The starting design is an antibody Fv that sits across helices, strands and loops of a DUF4248 domain-containing protein from Aquimarina. Every structure and binding effect described here is computed, and none has been measured.

Target: MSGTIGKTNKRYKAVSKTVLHQAYQCSPYTFRQWIKKINRKLGSYSGGLYTPKQVKIIIDHLGEPPLLEDVIYQSKY

Starting design: VH: EVQLVESGGGLVKPGGSLKLSCTASGFTFSNYGMSWVRQTPEKRLEWVAFISSSGSYTYYPDTVKGRFTISRDNAENTLYLQMSSLKSEDTAIYYCARRNMMFLDYWGLGTTLTVSS VL: DIQMTQSPSSLSASLGGRVTITCKASQDIYGPLAWYQHKPGKGPRLLIHYASTLQPGIPSRFSGSGSGRDYSFSISNLEPEDVATYYCLQGYYHGSFGAGTKLELK

Here is the predicted structure of the unmutated complex.
Amino acid sequence: MSGTIGKTNKRYKAVSKTVLHQAYQCSPYTFRQWIKKINRKLGSYSGGLYTPKQVKIIIDHLGEPPLLEDVIYQSKY
Amino acid sequence: EVQLVESGGGLVKPGGSLKLSCTASGFTFSNYGMSWVRQTPEKRLEWVAFISSSGSYTYYPDTVKGRFTISRDNAENTLYLQMSSLKSEDTAIYYCARRNMMFLDYWGLGTTLTVSS
Amino acid sequence: DIQMTQSPSSLSASLGGRVTITCKASQDIYGPLAWYQHKPGKGPRLLIHYASTLQPGIPSRFSGSGSGRDYSFSISNLEPEDVATYYCLQGYYHGSFGAGTKLELK
């Protein structure tokens, strides 16, 4: 029963739009178009950061960005 | 090297059920969303299920919603597709595929489901 | 949902020749357009992602272009191993495939 303790739990950072589109290696305009279909689910972007919950919603929609380390904590040593 | 190996296909009567499995190796499975895609006898490709890397988000097109359930066990590096209320139009080769940035970069060889009387 | 209209449904071409396949999306898709090669008994093979970026290991005789709704895929210097069915995929919203193009050699 190896590895049945459960899911790997990623801890997403709260990050700005700039950090996210750079992690996806795309322009701000392109990133805005990519998330357009989930804007209602995302809710508002305030305070200059997406929350960890919003980051998860974006990643669930778009898939993991090439620079994943920029948006997750490396929580296990 | 990324490997995806599907299994569990077979012959099933209409209304029946079947569970497909896909074993992954050569990458950190828990970092990637996964999909099932099928190729019909008419050679069309149809995306039939998606599951996020954590397993917390799933998506199904209307053609299979309510009948198919995608799941994953990240500890065992395994993806599943539970199919029920099978119809003849579900006859296809079913592929396991890894999602990378809104496209599918690695696919298995497929496992065949035949639904007939 | 986004419909992908792929043309032509089949092609016949000579060794060393060039073919072009197109996909038209029912709405703008902003880049995530992929091209796949599929041979019987194998899984589909990703050739091009992001409309024009070759996947590592794919020969440069495969190319892609396009934006908005209109996308093209070409194979130059056709070889026998290029006999396959080719599909586009849009990944922008709920992924959908073109109907496929079967390529045969004359």

Heavy- and light-chain residues carry the prefixes H: and L:, and target residues carry none. Numbering is sequential along each chain.

On one side, the heavy chain makes hydrogen bonds: the H:S30 backbone to K10, H:S53 to E64, H:S56 to K56, and H:R99 to the backbone of H61. H:S52 and H:Y57 rest against D60. On the other side, H:M101, H:M102, L:Y50 and L:Y92 gather around W34, while L:Y30 lies against Q33, and L:Q27 and L:Y93 meet K37. Each candidate is built on the current lead, initially this design, and compared with it.

What happens with H:S54T + L:Y92F, two conservative replacements in CDR-H2 and CDR-L3?

Result: The pair is predicted to impair binding severely. H:S54 only grazes K7, but L:Y92 lies against Q33, W34 and K37 and hydrogen-bonds to the Q33 backbone. Losing the tyrosine hydroxyl may be the cost, though the candidate has no reliable pose to show it.

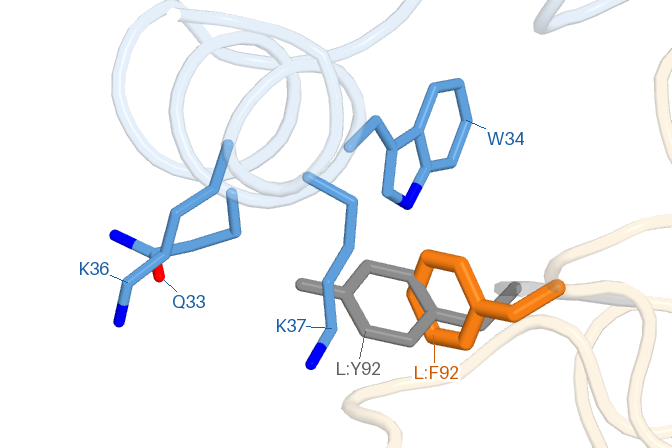
L:Y92F is overlaid on the earlier pose near Q33, W34 and K37, with the old side chain gray, the new one orange and target residues blue. In every panel, a dashed line is a polar contact in that particular model; the description keeps to bonds found in a majority of the models.

How does H:F50L + H:S53R + H:S54G, all in CDR-H2, fare?

Result: It is expected to hurt. The arginine trades the serine's hydrogen bond to E64 for a salt bridge and also bonds to Y12, while the leucine and glycine make no lasting contact. Elsewhere H:S30 loses K10, H:Y57 loses D60 and L:Q27 loses K37, which may outweigh the new charge pair.

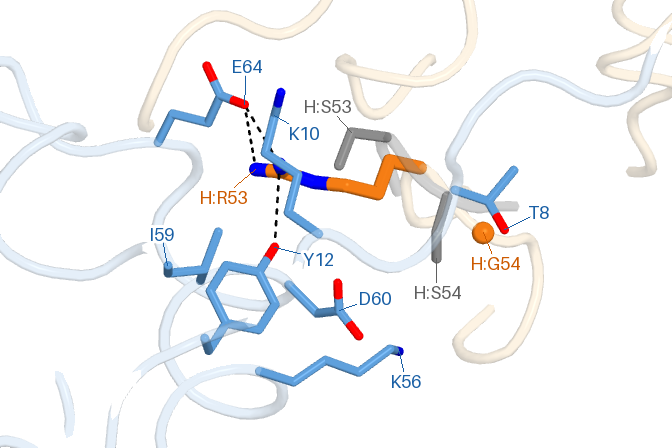
H:S53R + H:S54G is shown with K10, Y12, D60 and E64.

What about H:S52D + L:Y50H + L:Y92N, spread over CDR-H2, CDR-L2 and CDR-L3?

Result: This is predicted to be highly damaging. No dependable pose emerges, but the old contacts suggest two hazards: an acid arrives beside the acidic D60, and two tyrosines flanking W34 become smaller, more polar residues.

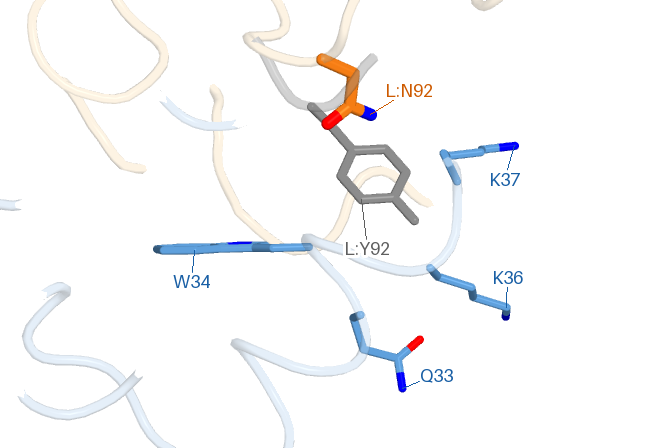
L:Y92N is overlaid on the earlier pose beside Q33, W34 and K37.

What follows from H:S56Q + H:R99H + L:Y50V, in CDR-H2, CDR-H3 and CDR-L2?

Result: The set is predicted to diminish binding greatly. The original residues bond to K56, bond to the H61 backbone and cover W34, respectively. Histidine lacks arginine's reach and valine lacks tyrosine's broad face, but the pose is too uncertain to single out a cause.

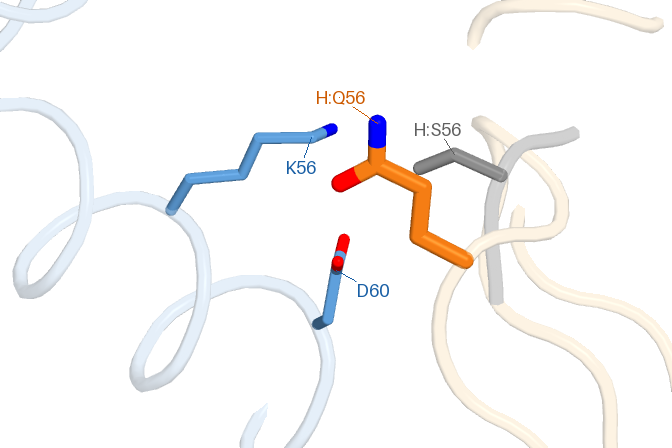
H:S56Q is shown with K56 and D60.

How does CDR-H1 respond to H:S30T + H:G33K?

Result: These replacements are expected to hurt badly. H:S30 bonds to K10 through its backbone, which threonine could also do, and H:G33 has no stable contact. A long lysine may not fit where glycine sits, although there is no trustworthy pose to confirm crowding.

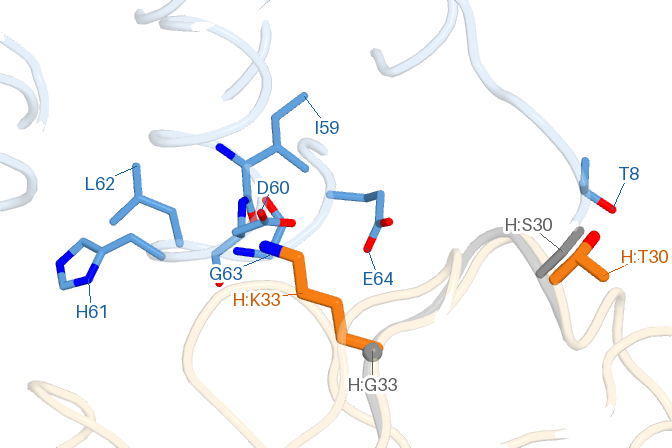
H:S30T + H:G33K is overlaid on the earlier pose near T8 and the stretch from I59 to E64.

What does H:S54V do alone in CDR-H2?

Result: It is predicted to impair binding. The serine's glancing touch on K7 disappears, and the nonpolar valine finds no regular partner. So small a change in contacts does not explain the outcome.

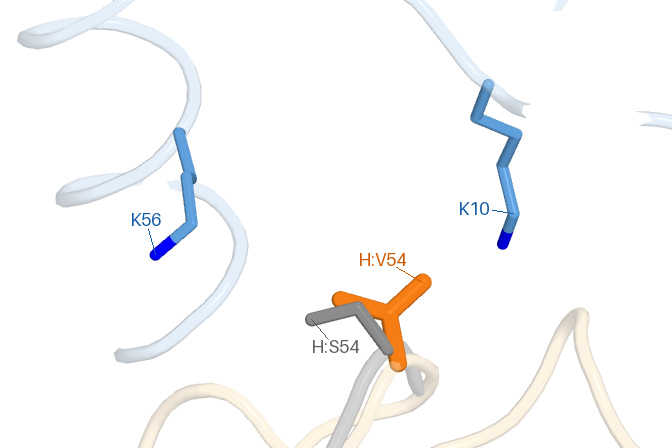
H:S54V is shown with K10 and K56.

And H:S53A + H:S54G + L:P32K, which trims CDR-H2 and adds a charge to CDR-L1?

Result: The combination is predicted to be very damaging, and its placement is unresolved. Alanine lacks the hydroxyl that H:S53 offers E64, and lysine puts a charge where proline brushes W34. Either could contribute, as could the flexible glycine.

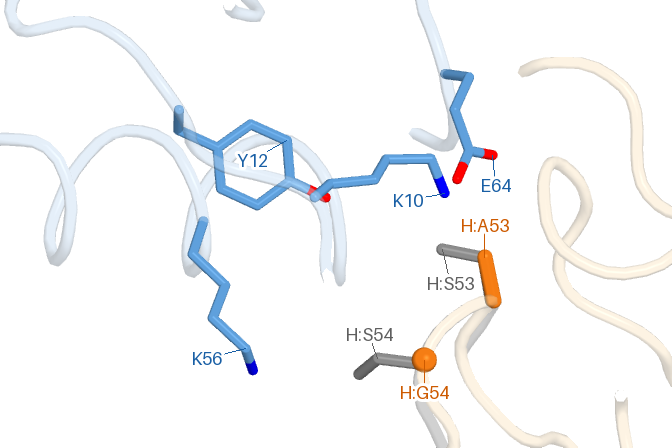
H:S53A + H:S54G is overlaid on the earlier pose with K10, Y12 and E64.

Where does H:S53Q + L:Y30K, in the same two loops, take the design?

Result: It is predicted to diminish binding sharply. Glutamine lengthens the side chain that bonds to E64, and lysine replaces a ring lying on Q33, near the target's own K36 and K37. Poor fit and repulsion are plausible, but no reliable pose tests either idea.

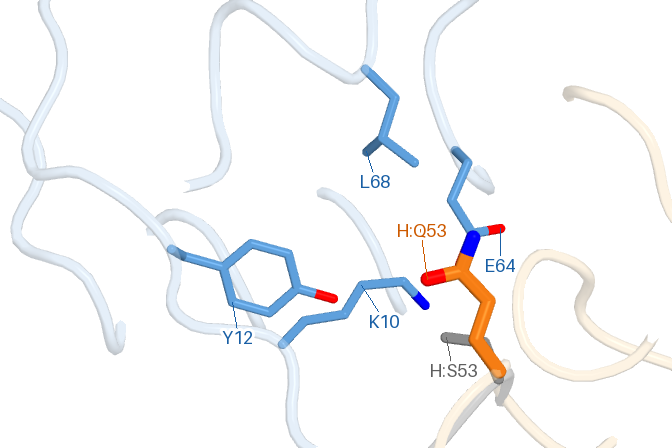
H:S53Q is overlaid on the earlier pose among K10, Y12, E64 and L68.

What comes of putting a ring into CDR-H2 with H:G55Y?

Result: This replacement is predicted to improve binding, and the candidate becomes the current lead. Glycine has no lasting contact, whereas tyrosine lies against T4 and K7. H:S54 also gains a hydrogen bond to D60, and H:R99 one to its backbone, so the ring probably both adds contact surface and settles the heavy chain against the target.

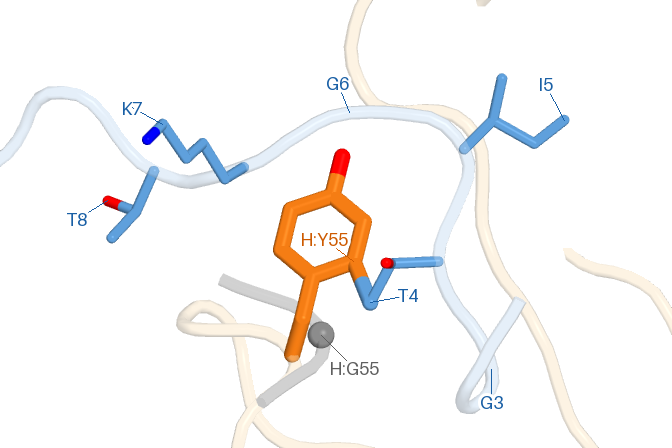
H:G55Y is shown beside the target stretch from G3 to T8.

With H:Y55 in place, what does H:F50K + H:S54V do in that loop?

Result: The pair is predicted to boost binding, and both replacements join the current lead. H:V54 gives up the serine's bond to D60 and nestles against K10, Y12 and L68, whose carbon-rich surfaces suit valine. H:F50 only skims D60, and H:K50 has no stable partner. H:S52 loses its hold on D60 and H:S53 its bond to K10, but H:N31 now bonds to K10, and the H:G33 and H:S53 backbones bond to E64.

Since H:S54V alone is predicted to hurt the starting design, its value seems to depend on H:Y55, H:K50 or both.

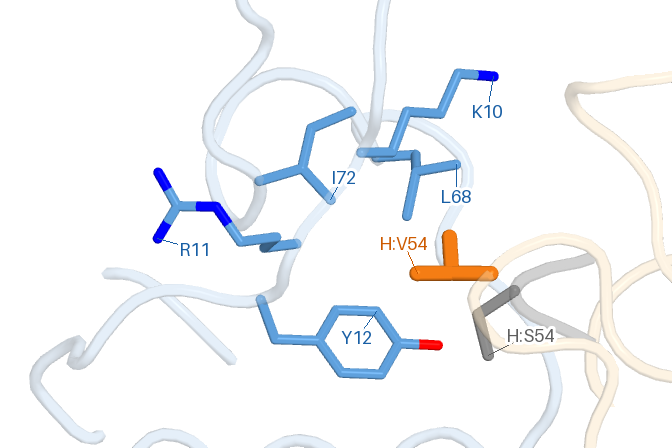
H:S54V is shown with K10, Y12 and L68, the old binder overlaid on the new pose.

How does H:S52D + H:Y57E + L:Y30P, two acids in CDR-H2 and a proline in CDR-L1, play out?

Result: It is expected to hurt greatly. H:E57 forms a salt bridge with K56 but sits close to D60, where the tyrosine used to rest, and H:D52 sits close to E64. Repulsion probably outweighs the bridge. The proline also gives up L:Y30's bond to K36 and most of its contact with Q33.

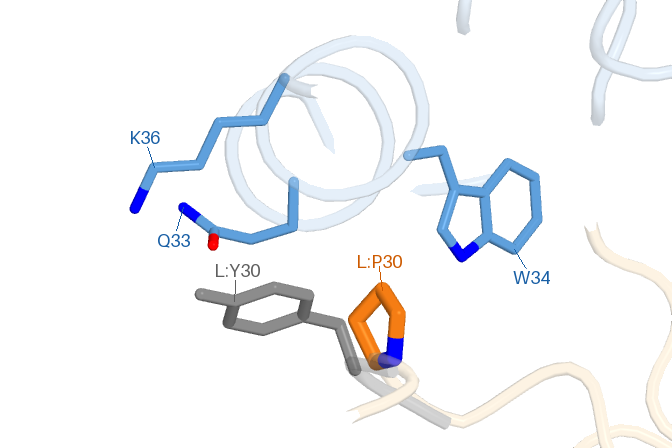
L:Y30P is shown with Q33, W34 and K36.

What is the effect of H:Y32L + H:V54D + H:Y57L, across CDR-H1 and CDR-H2?

Result: The set is predicted to be damaging. Both leucines roughly preserve the tyrosines' contacts, with E64 and D60 respectively. H:D54, however, leaves the valine's patch for a salt bridge with K56, again near the like charge of D60. The pose shifts, and H:N31 loses K10 while H:S53 loosens on E64. The aspartate is the likeliest cause, though it is not tested alone.

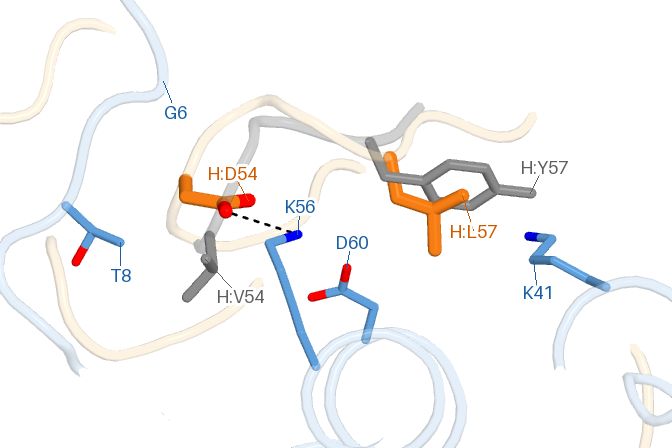
H:V54D + H:Y57L is shown with T8, K56 and D60, the old binder overlaid on the new pose.

What does L:Y30M do by itself in CDR-L1?

Result: It is predicted to be tolerated, with binding about unchanged, and the current lead stays. Methionine still rests on Q33 but lacks the hydrogen bond to K36, suggesting that this bond contributes little.

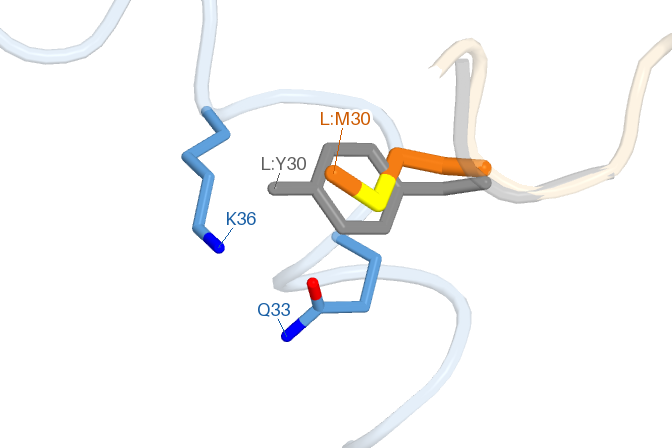
L:Y30M is shown with Q33 and K36.

What about H:V54T + H:M101G, in CDR-H2 and CDR-H3?

Result: Together they are predicted to impair binding severely. Threonine has valine's shape but is more polar, and of the valine's contacts it keeps only a faint one with Y12. Glycine removes the side chain that lies against Y24, W34 and P66. The pose shifts, and H:Y55 loses a bond to the Y12 backbone. Lost nonpolar contact at either site could be responsible.

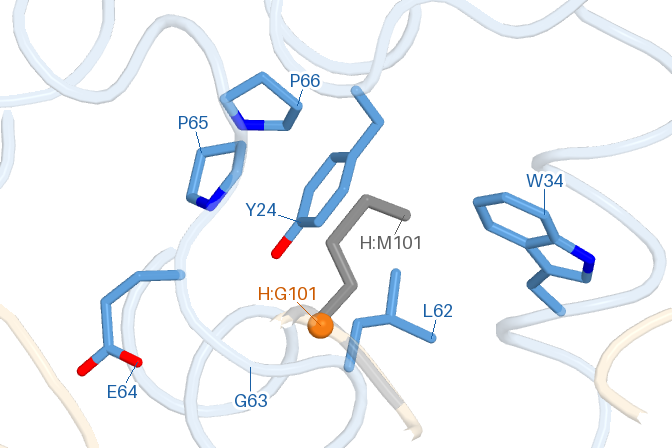
H:M101G is shown with Y24, W34, L62 and P66.

How does H:Y57S + L:Y30G + L:Y93D, replacing tyrosines in CDR-H2, CDR-L1 and CDR-L3, fare?

Result: It is predicted to be advantageous, and all three replacements pass into the current lead. Where tyrosine leans on D60, H:S57 hydrogen-bonds to both K56 and D60, as a neutral hydroxyl can. L:D93 keeps the contact with K37 and adds a salt bridge, while L:G30 lets go of Q33 and K36. L:Y92 gains a bond to the K37 backbone, although it and H:M101 come away from W34. The new polar pairings probably outweigh these losses, but their shares cannot be separated.

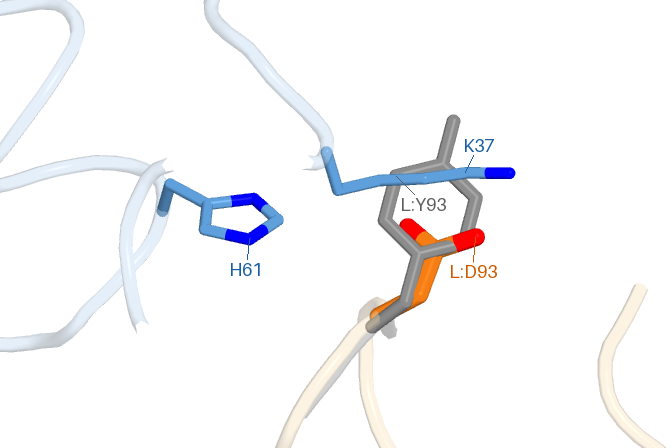
L:Y93D is shown with K37 and H61.

What happens when L:Y92L makes a CDR-L3 side chain aliphatic?

Result: This is predicted to diminish binding greatly. Tyrosine lies along K36 and K37, bonds to the K37 backbone and uses its own backbone to bond to H61. Leucine merely brushes W34 and H61. The bonds from H:S57 to D60 and from H:R99 to H61 also disappear, despite some new contacts elsewhere, suggesting that this tyrosine helps position both chains.

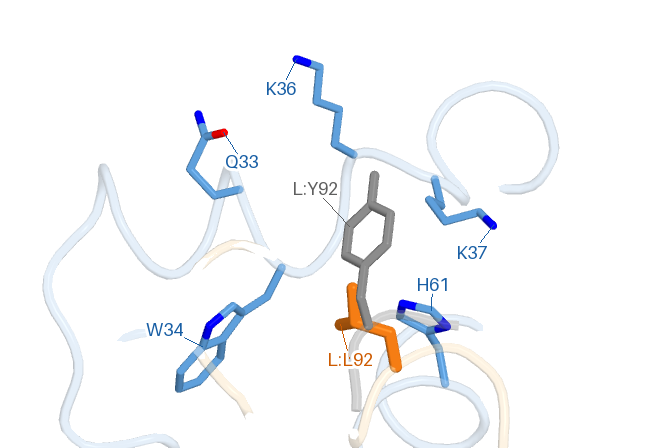
L:Y92L is shown with W34, K36, K37 and H61.

The best design overall carries H:F50K + H:S54V + H:G55Y + H:Y57S + L:Y30G + L:Y93D. It is predicted to bind far better than the start, and its interface is modelled with confidence.

Final design: VH: EVQLVESGGGLVKPGGSLKLSCTASGFTFSNYGMSWVRQTPEKRLEWVAKISSVYSSTYYPDTVKGRFTISRDNAENTLYLQMSSLKSEDTAIYYCARRNMMFLDYWGLGTTLTVSS VL: DIQMTQSPSSLSASLGGRVTITCKASQDIGGPLAWYQHKPGKGPRLLIHYASTLQPGIPSRFSGSGSGRDYSFSISNLEPEDVATYYCLQGYDHGSFGAGTKLELK

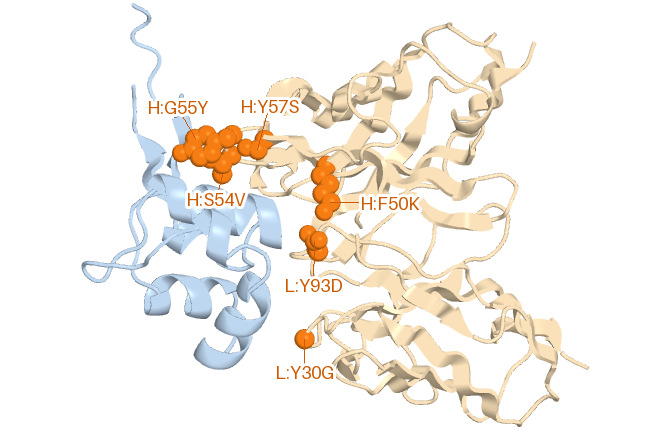
The whole final complex shows the target in pale blue, the binder in pale orange and the side chains that differ from the start as orange spheres.

What, then, does this target want from a binder? The predictions favor tyrosine at H:55, finally lying against R11, Y12 and K56, and at L:92, along K36 and K37. Each is supported by a single replacement. They also favor nonpolar cover, with H:M101 on Y24 and P66, and H:M102, L:P32 and L:Y50 around W34. Valine at H:54 suits the K10, Y12 and L68 patch, but only when the surrounding loop lets it reach there.

For polar contacts, the predictions favor small hydroxyls, H:S53 at E64 and H:S57 between K56 and D60, along with H:N31 at K10, the H:G33 backbone at E64, H:R99 at the H61 backbone and an acid at L:93 facing K37. These preferences rest on modelled contacts and combined replacements, so they are less certain. L:30 appears not to need its ring.

The predictions disfavor removing L:Y92 and, in the combinations tried, stripping H:M101, enlarging H:G33 or replacing H:S53. They also disfavor acids at H:52, H:54 or H:57, which end up close to D60 or E64 even when they gain a salt bridge with K56.